# Mutating a minibinder against a DUF1818 protein

The binder covered a surface made of an exposed strand, a neighboring helix and the loop between them, where hydrophobic side chains lay among many acidic ones. This surface belonged to the target, a DUF1818 domain-containing protein from Cyanophyceae. All structures and binding effects described here were computed, and none was tested experimentally.

Target sequence: MTHDRAPQSSSSPVAPSRLVKEGEGWRLGWDPAAPVFQGLVGGSDWAFELTAAELADFCRLVQELATTMAEMEGLVMAEEQLTLEAASDRLGLEAEGFAHAYDLTLILHQGRGAEGHWCPGAVAELVRAVQGLQVFC

Starting binder, 83 residues: MDYIRIKKRFSSESSSEAKYDYLKLMVAFLLKANPNYEIALKIYRSKGRDLEYMEEAFNALAESMPREEFIERLKEFRELIEQ

Predicted starting complex, target first:
């Protein structure tokens, strides 16, 4: 049903909740209190700050790529590799490899000029972390 | 503006004869389900069993329809050949 209270002010603590998840070769962060870059994605020794809109695009497209790879498994021969490309106005993603073991590359658009890469082991964990973050939204 | 494209990776190694035959059957099935004269002519004009041409045809067909429809066609193909 419709809630009467806005989430903006009445139930917030002094500082909004921050979330950071990480594992070997990947990091995923969300800080709703940040003024410009509420999101973070990265690897062991690199990270990009993302706007909330960029993080939303990232999470949505990563999940669509992962779902599509899972659906393609068994539809092509096991030794065949796939490339899935996804994009929004703000960023591009490329998943490349076997349906069950693929890497992921991120390119930020709109003058940001940044590129990040995750190996297949990190991708599997990152996808699960993204799924967890999506549930809280 | 969002999009997702499925592509097969072009391989510099020739794969097994089974890989070419499987891909050829898959492309034939997809063309029957979603006819495309330009793709069909490209395949007809190819001069042999060139895996790259078949992969290009696959990629063009994947781009020619919504992703969900493409995957559903592949599932139908898989079910047909496994009976």
């Amino acid at each position: 049903m419709t809630h009467d209270r806005a989430p903006q002010s009445s139930s917030s603590p002094v500082a909004p909740s921050r979330l950071v998840k990480e594992g070997e070769g990947w990091r995923l962060g969300w800080d709703p209190a940040a003024p410009v870059f509420q999101g973070l994605v990265g690897g062991s020794d690199w990270a990009f700050e993302l706007t909330a809109a960029e993080l939303a695009d990232f999470c949505r497209l990563v999940q669509e790529l992962a779902t599509t790879m899972a659906e393609m498994e068994g539809l092509v021969m096991a030794e065949e590799q796939l490339t899935l490309e996804a994009a929004s106005d703000r960023l591009g993603l490329e998943a490349e490899g076997f349906a069950h073991a693929y890497d992921l590359t991120l390119i930020l658009h709109q003058g940001r000029g940044a590129e990040g890469h995750w190996c297949p082991g990190a991708v599997a964990e990152l996808v699960r972390a993204v799924q967890g973050l999506q549930v809280f939204c | 503006m969002d999009y997702i494209r499925i592509k097969k990776r072009f391989s510099s190694e020739s794969s097994s004869e089974a890989k070419y035959d499987y891909l050829k059957l898959m492309v034939a099935f997809l063309l029957k389900a979603n006819p495309n004269y330009e793709i069909a002519l490209k395949i007809y004009r190819s001069k042999g069993r060139d895996l790259e041409y078949m992969e290009e045809a696959f990629n063009a067909l994947a781009e020619s329809m919504p992703r969900e429809e493409f995957i559903e066609r592949l599932k139908e193909f898989r079910e047909l050949i496994e009976q």

The binder's first strand paired with the target's strand through backbone hydrogen bonds to target Gln81, Thr83, Glu85 and Ala87. Its first helix faced the target loop around Met77, and its fourth helix lay against target Thr68 through Leu75.

## Trial 1: Histidine in place of Asp2, leucine in place of Ile71, phenylalanine in place of Arg78

With histidine at binder position 2, leucine at 71 and phenylalanine at 78, predicted binding was reduced. Asp2 had formed a salt bridge with target Arg60. On the fourth helix, Ile71 had touched target Glu71, and Arg78 had hydrogen-bonded to the backbone of target Gly74. The variant could not be placed reliably, and no single mutation could be blamed.

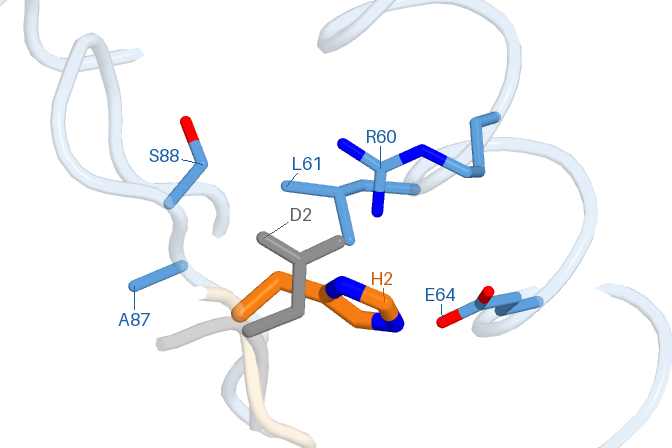
Histidine (new, orange) in place of Asp2 (old, gray), with target residues in blue, including Arg60 and Leu61. Dashes in these pictures mark polar contacts in a single prediction; the discussion ignores those that don't recur across predictions.

## Trial 2: Isoleucine in place of Ala18

Isoleucine in place of Ala18, in the first helix, left predicted binding about the same. Alanine had only grazed target Met77, whereas isoleucine rested against it, and binder Met1 gained a backbone hydrogen bond to target Asp89. These additions apparently counted for little, and the starting design was kept.

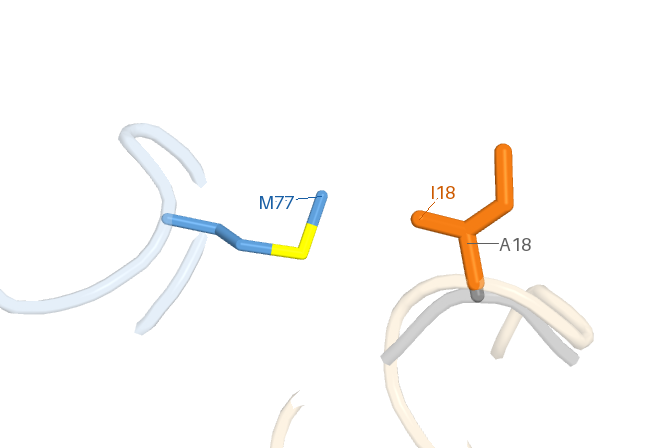
Isoleucine in place of Ala18, beside target Met77.

## Trial 3: Arginine in place of Lys7, glutamate in place of Ala18, phenylalanine in place of Tyr22

A binder carrying Arg7, Glu18 and Phe22 was predicted to bind more tightly and became the best design so far. On the strand, Arg7 kept lysine's salt bridge to target Glu85 and added one to Glu94, plausibly because its broad charged group could span both. Glu18 leaned on target Met77. Phe22 gave up tyrosine's hydrogen bond to the backbone of target Leu75 but touched Val76 as well as Met77. The three contributions could not be separated.

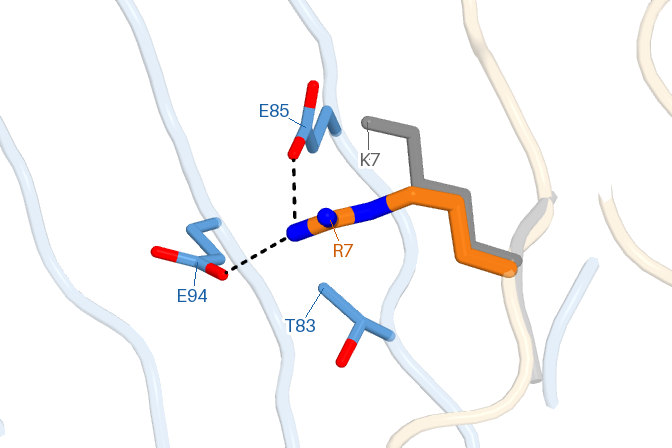
Arginine in place of Lys7, with target Thr83, Glu85 and Glu94.

## Trial 4: Isoleucine in place of Arg5, leucine in place of Ile6

The predicted effect of isoleucine at strand position 5 and leucine at 6 was negative. Arg5 had held target Glu85 through both backbone pairing and a salt bridge, while Ile6 had nestled among target Thr68, Met72 and Leu84. No dependable model of the complex emerged. The lost charge, leucine's different branching or both may have been responsible.

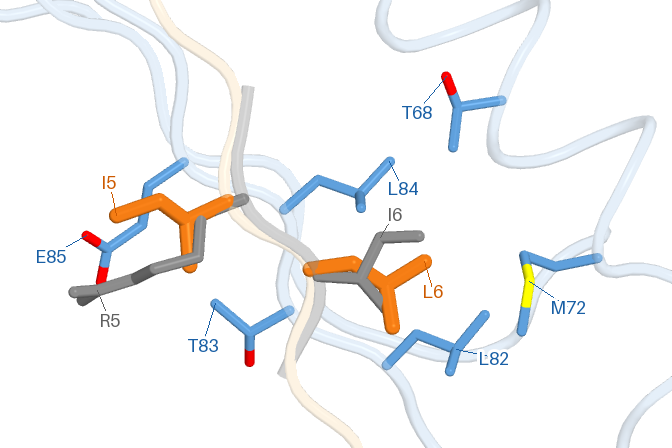
Isoleucine in place of Arg5 and leucine in place of Ile6, near target Thr68, Met72, Leu84 and Glu85.

## Trial 5: Valine in place of Met26

Valine in place of Met26 reduced predicted binding. Methionine had reached from the first helix to target Val76, and the variant's position on the target was uncertain. Valine is shorter and less suited to helices, either of which could have mattered.

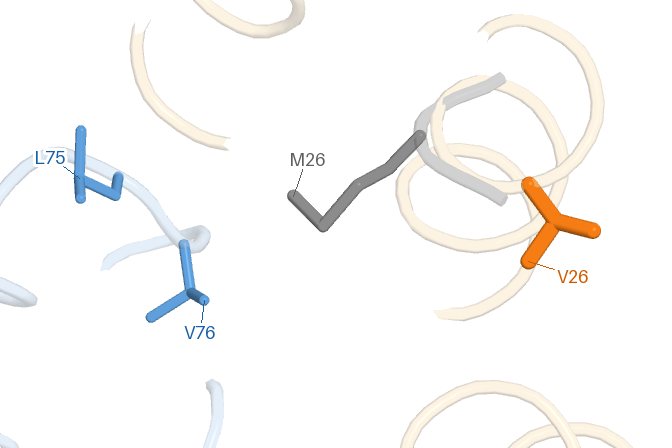
Valine in place of Met26, laid onto the earlier design's pose near target Leu75 and Val76.

## Trial 6: Arginine in place of Met26

Arginine in place of Met26 improved predicted binding and was carried forward. The contact with target Val76 gave way to a salt bridge with target Glu80. Taken with the valine result, this suggested that reach and a complementary charge served the position better than hydrophobicity alone.

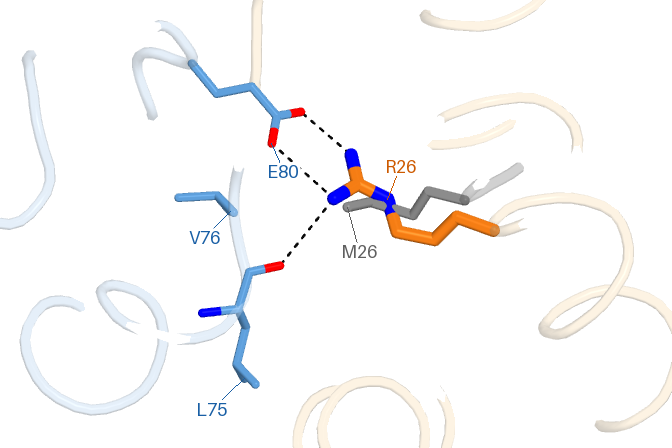
Arginine in place of Met26, with target Leu75, Val76 and Glu80.

## Trial 7: Serine in place of Arg9

Predicted binding was essentially unchanged by serine in place of Arg9, which was not adopted. Serine preserved the strand's backbone hydrogen bond to target Gln81 but lost arginine's other contacts with it and a salt bridge to target Glu96. The backbone seemed to do the useful work here.

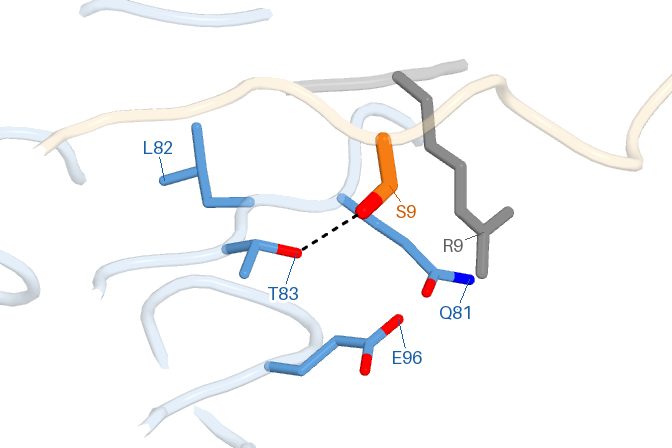
Serine in place of Arg9, near target Gln81 and Glu96.

## Trial 8: Serine in place of Asp2

With serine in place of Asp2, the design was predicted to bind far more weakly. The aspartate, just ahead of the strand, had paired with target Arg60, and without it the binder had no well-defined placement. A neutral serine cannot form that salt bridge, which probably contributed to the loss.

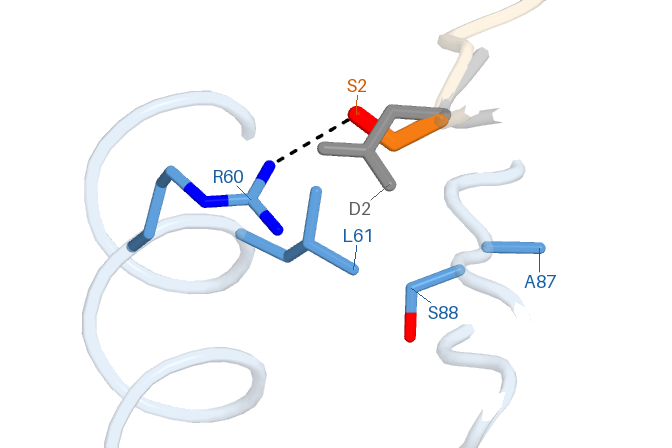
Serine in place of Asp2, near target Arg60, Leu61 and Ser88.

## Trial 9: Valine in place of Lys8

Valine in place of Lys8 had a positive predicted effect and joined the best design so far. Lysine had touched target Leu82 and formed a salt bridge with Glu80, whereas valine simply lay against Glu80. The contacts did not explain the gain, although valine's preference for strands may have steadied the pairing segment.

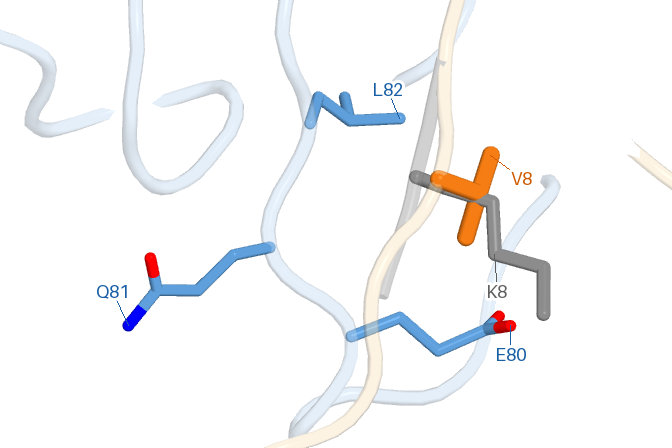
Valine in place of Lys8, with target Glu80, Gln81 and Leu82.

## Trial 10: Serine in place of Arg9, alongside Val8

Serine in place of Arg9, now next to Val8, made no appreciable difference to predicted binding. The backbone bond to target Gln81 again survived, while the other hydrogen bond to it and the bridge to Glu96 disappeared. Elsewhere, binder Arg67 gained a hydrogen bond to target Thr68, and binder Ile71 met target Met72. Arg9 was retained.

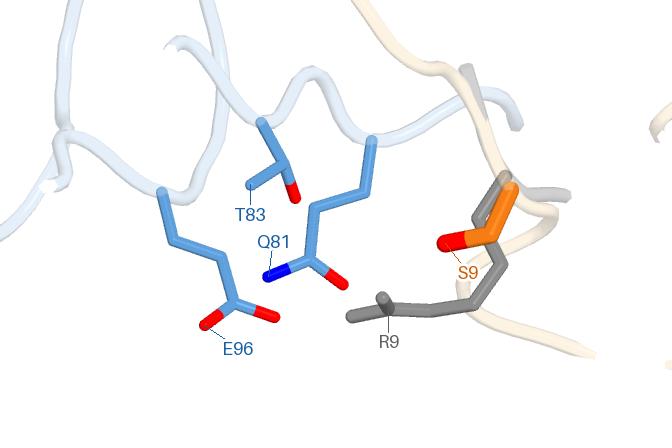
Serine in place of Arg9, with target Gln81, Thr83 and Glu96.

## Trial 11: Proline in place of Ser11, arginine in place of Tyr20

Proline at position 11 together with arginine at 20 improved predicted binding, and both were kept. In the loop after the strand, Pro11 settled against target Glu79, which serine had only brushed. Position 20, in the first helix, made no lasting target contact before or after.

Other contacts shifted too. Binder Lys19 gained a salt bridge to target Glu79, binder Leu23 met target Met77, and binder Arg67 hydrogen-bonded to target Thr68. Meanwhile, binder Arg9 kept only its backbone bond, and binder Phe10 left target Met77. Proline may have stiffened the loop, but neither mutation was tried alone.

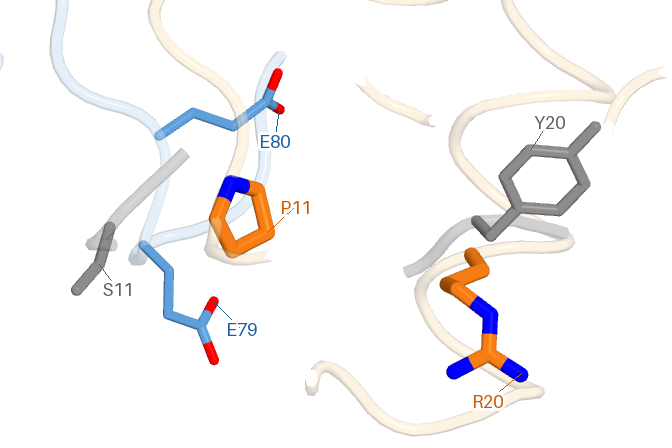
Proline in place of Ser11 and arginine in place of Tyr20, with target Glu79 and Glu80 and the old binder laid onto the new pose.

## Trial 12: Glycine in place of Leu23

Predicted binding was sharply reduced by glycine in place of Leu23. Leucine's contact with target Met77 vanished, and a new one between binder Ile71 and target Met72 did not compensate. Glycine probably left a gap in the hydrophobic packing, and its flexibility may also have loosened the first helix.

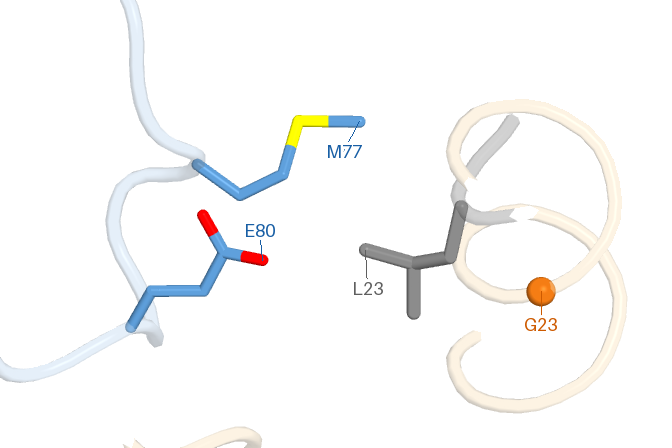
Glycine in place of Leu23, near target Met77 and Glu80.

## Trial 13: Histidine in place of Phe10

Histidine in place of Phe10 gave a design predicted to bind more weakly. Both rings lay against target Glu80, so the contacts offered no explanation. The larger, less polar phenylalanine may have filled this loop position better.

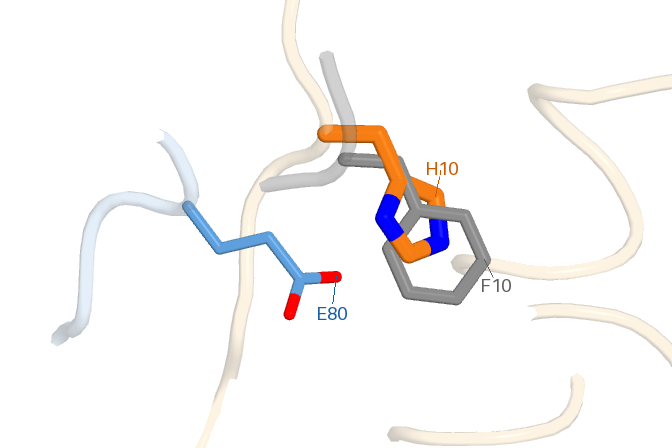
Histidine in place of Phe10, beside target Glu80.

## Trial 14: Serine in place of both Asp2 and Arg9

For serines at positions 2 and 9, the predicted effect was negative. Ser2 made a hydrogen bond to target Arg60 instead of a salt bridge and touched target Ser88 instead of Leu61. Ser9 kept the backbone pairing, and binder Phe10 regained target Met77. The earlier single mutations pointed to the loss of Asp2 as the likelier cause.

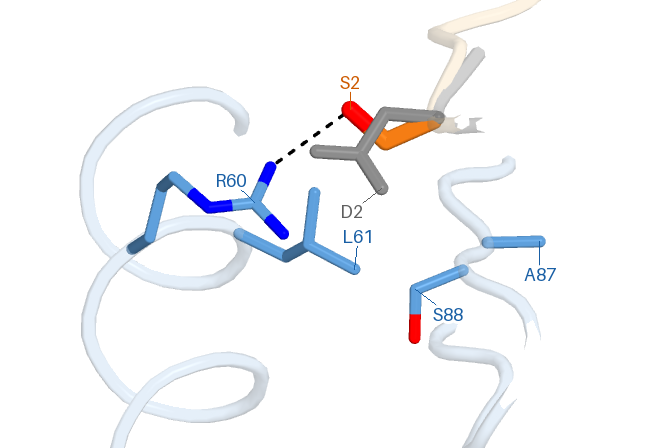
Serine in place of Asp2, with target Arg60, Leu61, Ala87 and Ser88.

## Trial 15: Serine in place of Arg9, alanine in place of Glu55

Combining serine at position 9 with alanine at 55 reduced predicted binding. The backbone bond to target Gln81 persisted, and position 55, in the third helix, had no consistent target contact in either form, leaving the result unexplained by contacts. Because Ser9 had been tolerated in earlier designs, Glu55 may have mattered within the binder, though its mutation was never isolated.

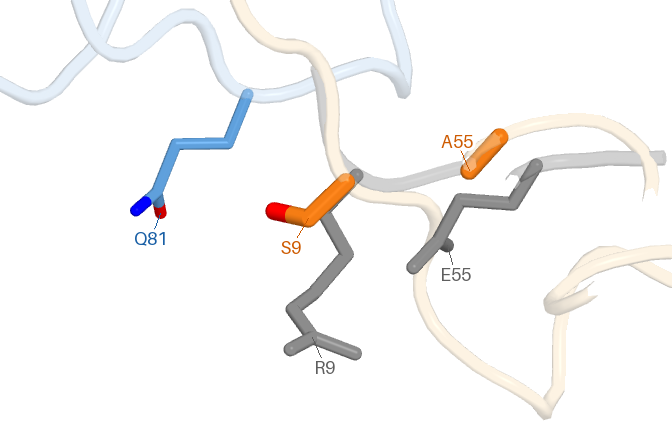
Serine in place of Arg9 and alanine in place of Glu55, with target Gln81.

## Trial 16: Arginine in place of Ala40

Arginine in place of Ala40 had a strongly negative predicted effect. This second-helix alanine had made no stable contact with the target, yet the variant could not be positioned with confidence. A bulky, charged side chain may have disrupted the binder's own packing.

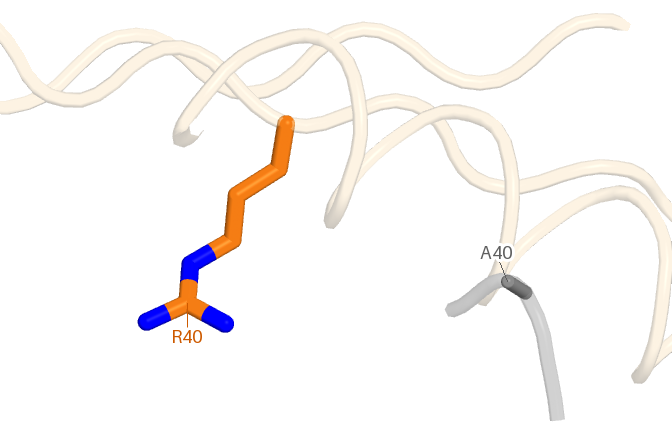
Arginine in place of Ala40, laid onto the earlier design's pose, with no target residue close enough to draw.

## The final design

The best design overall came from trial 11 and was predicted to bind far more tightly than the start, with a confidently modeled interface. Its new residues were Arg7, Val8, Pro11, Glu18, Arg20, Phe22 and Arg26.

Final sequence: MDYIRIRVRFPSESSSEEKRDFLKLRVAFLLKANPNYEIALKIYRSKGRDLEYMEEAFNALAESMPREEFIERLKEFRELIEQ

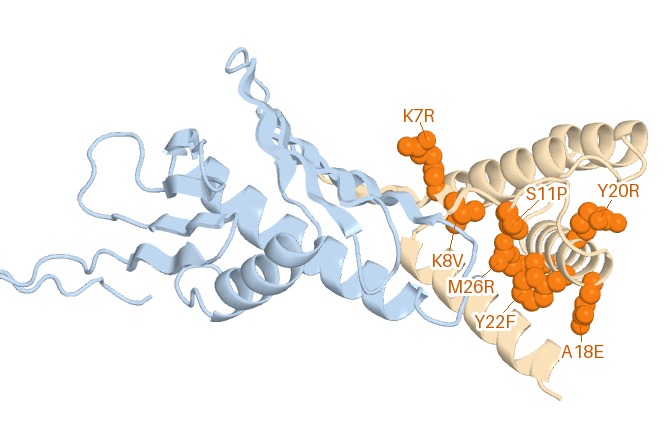
The final complex, with the target in pale blue, the binder in pale orange and side chains that differ from the start as orange spheres.

## What this target wanted from a binder

The predictions favored a strand paired to the target through the backbones of binder positions 3, 5, 7 and 9, with hydrophobic Ile4 and Ile6 against the target helix and valine at 8. They also favored complementary charges: binder Asp2 for target Arg60, and binder Arg5, Arg7, Lys19 and Arg26 for target Glu85, Glu94, Glu79 and Glu80. Not every salt bridge counted, since those from binder positions 8 and 9 were dispensable.

The preferred design covered target Met77 with nonpolar Phe22 and Leu23, set Phe10 and Pro11 against the target's acidic loop, and laid binder Leu74 on target Met72 and Leu75. The predictions argued against removing the negative charge at binder position 2, changing Arg5 and Ile6 together to isoleucine and leucine, or placing histidine at 10, glycine at 23 or valine at 26. Even away from the interface, they favored keeping a small alanine at 40 over a bulky, charged arginine.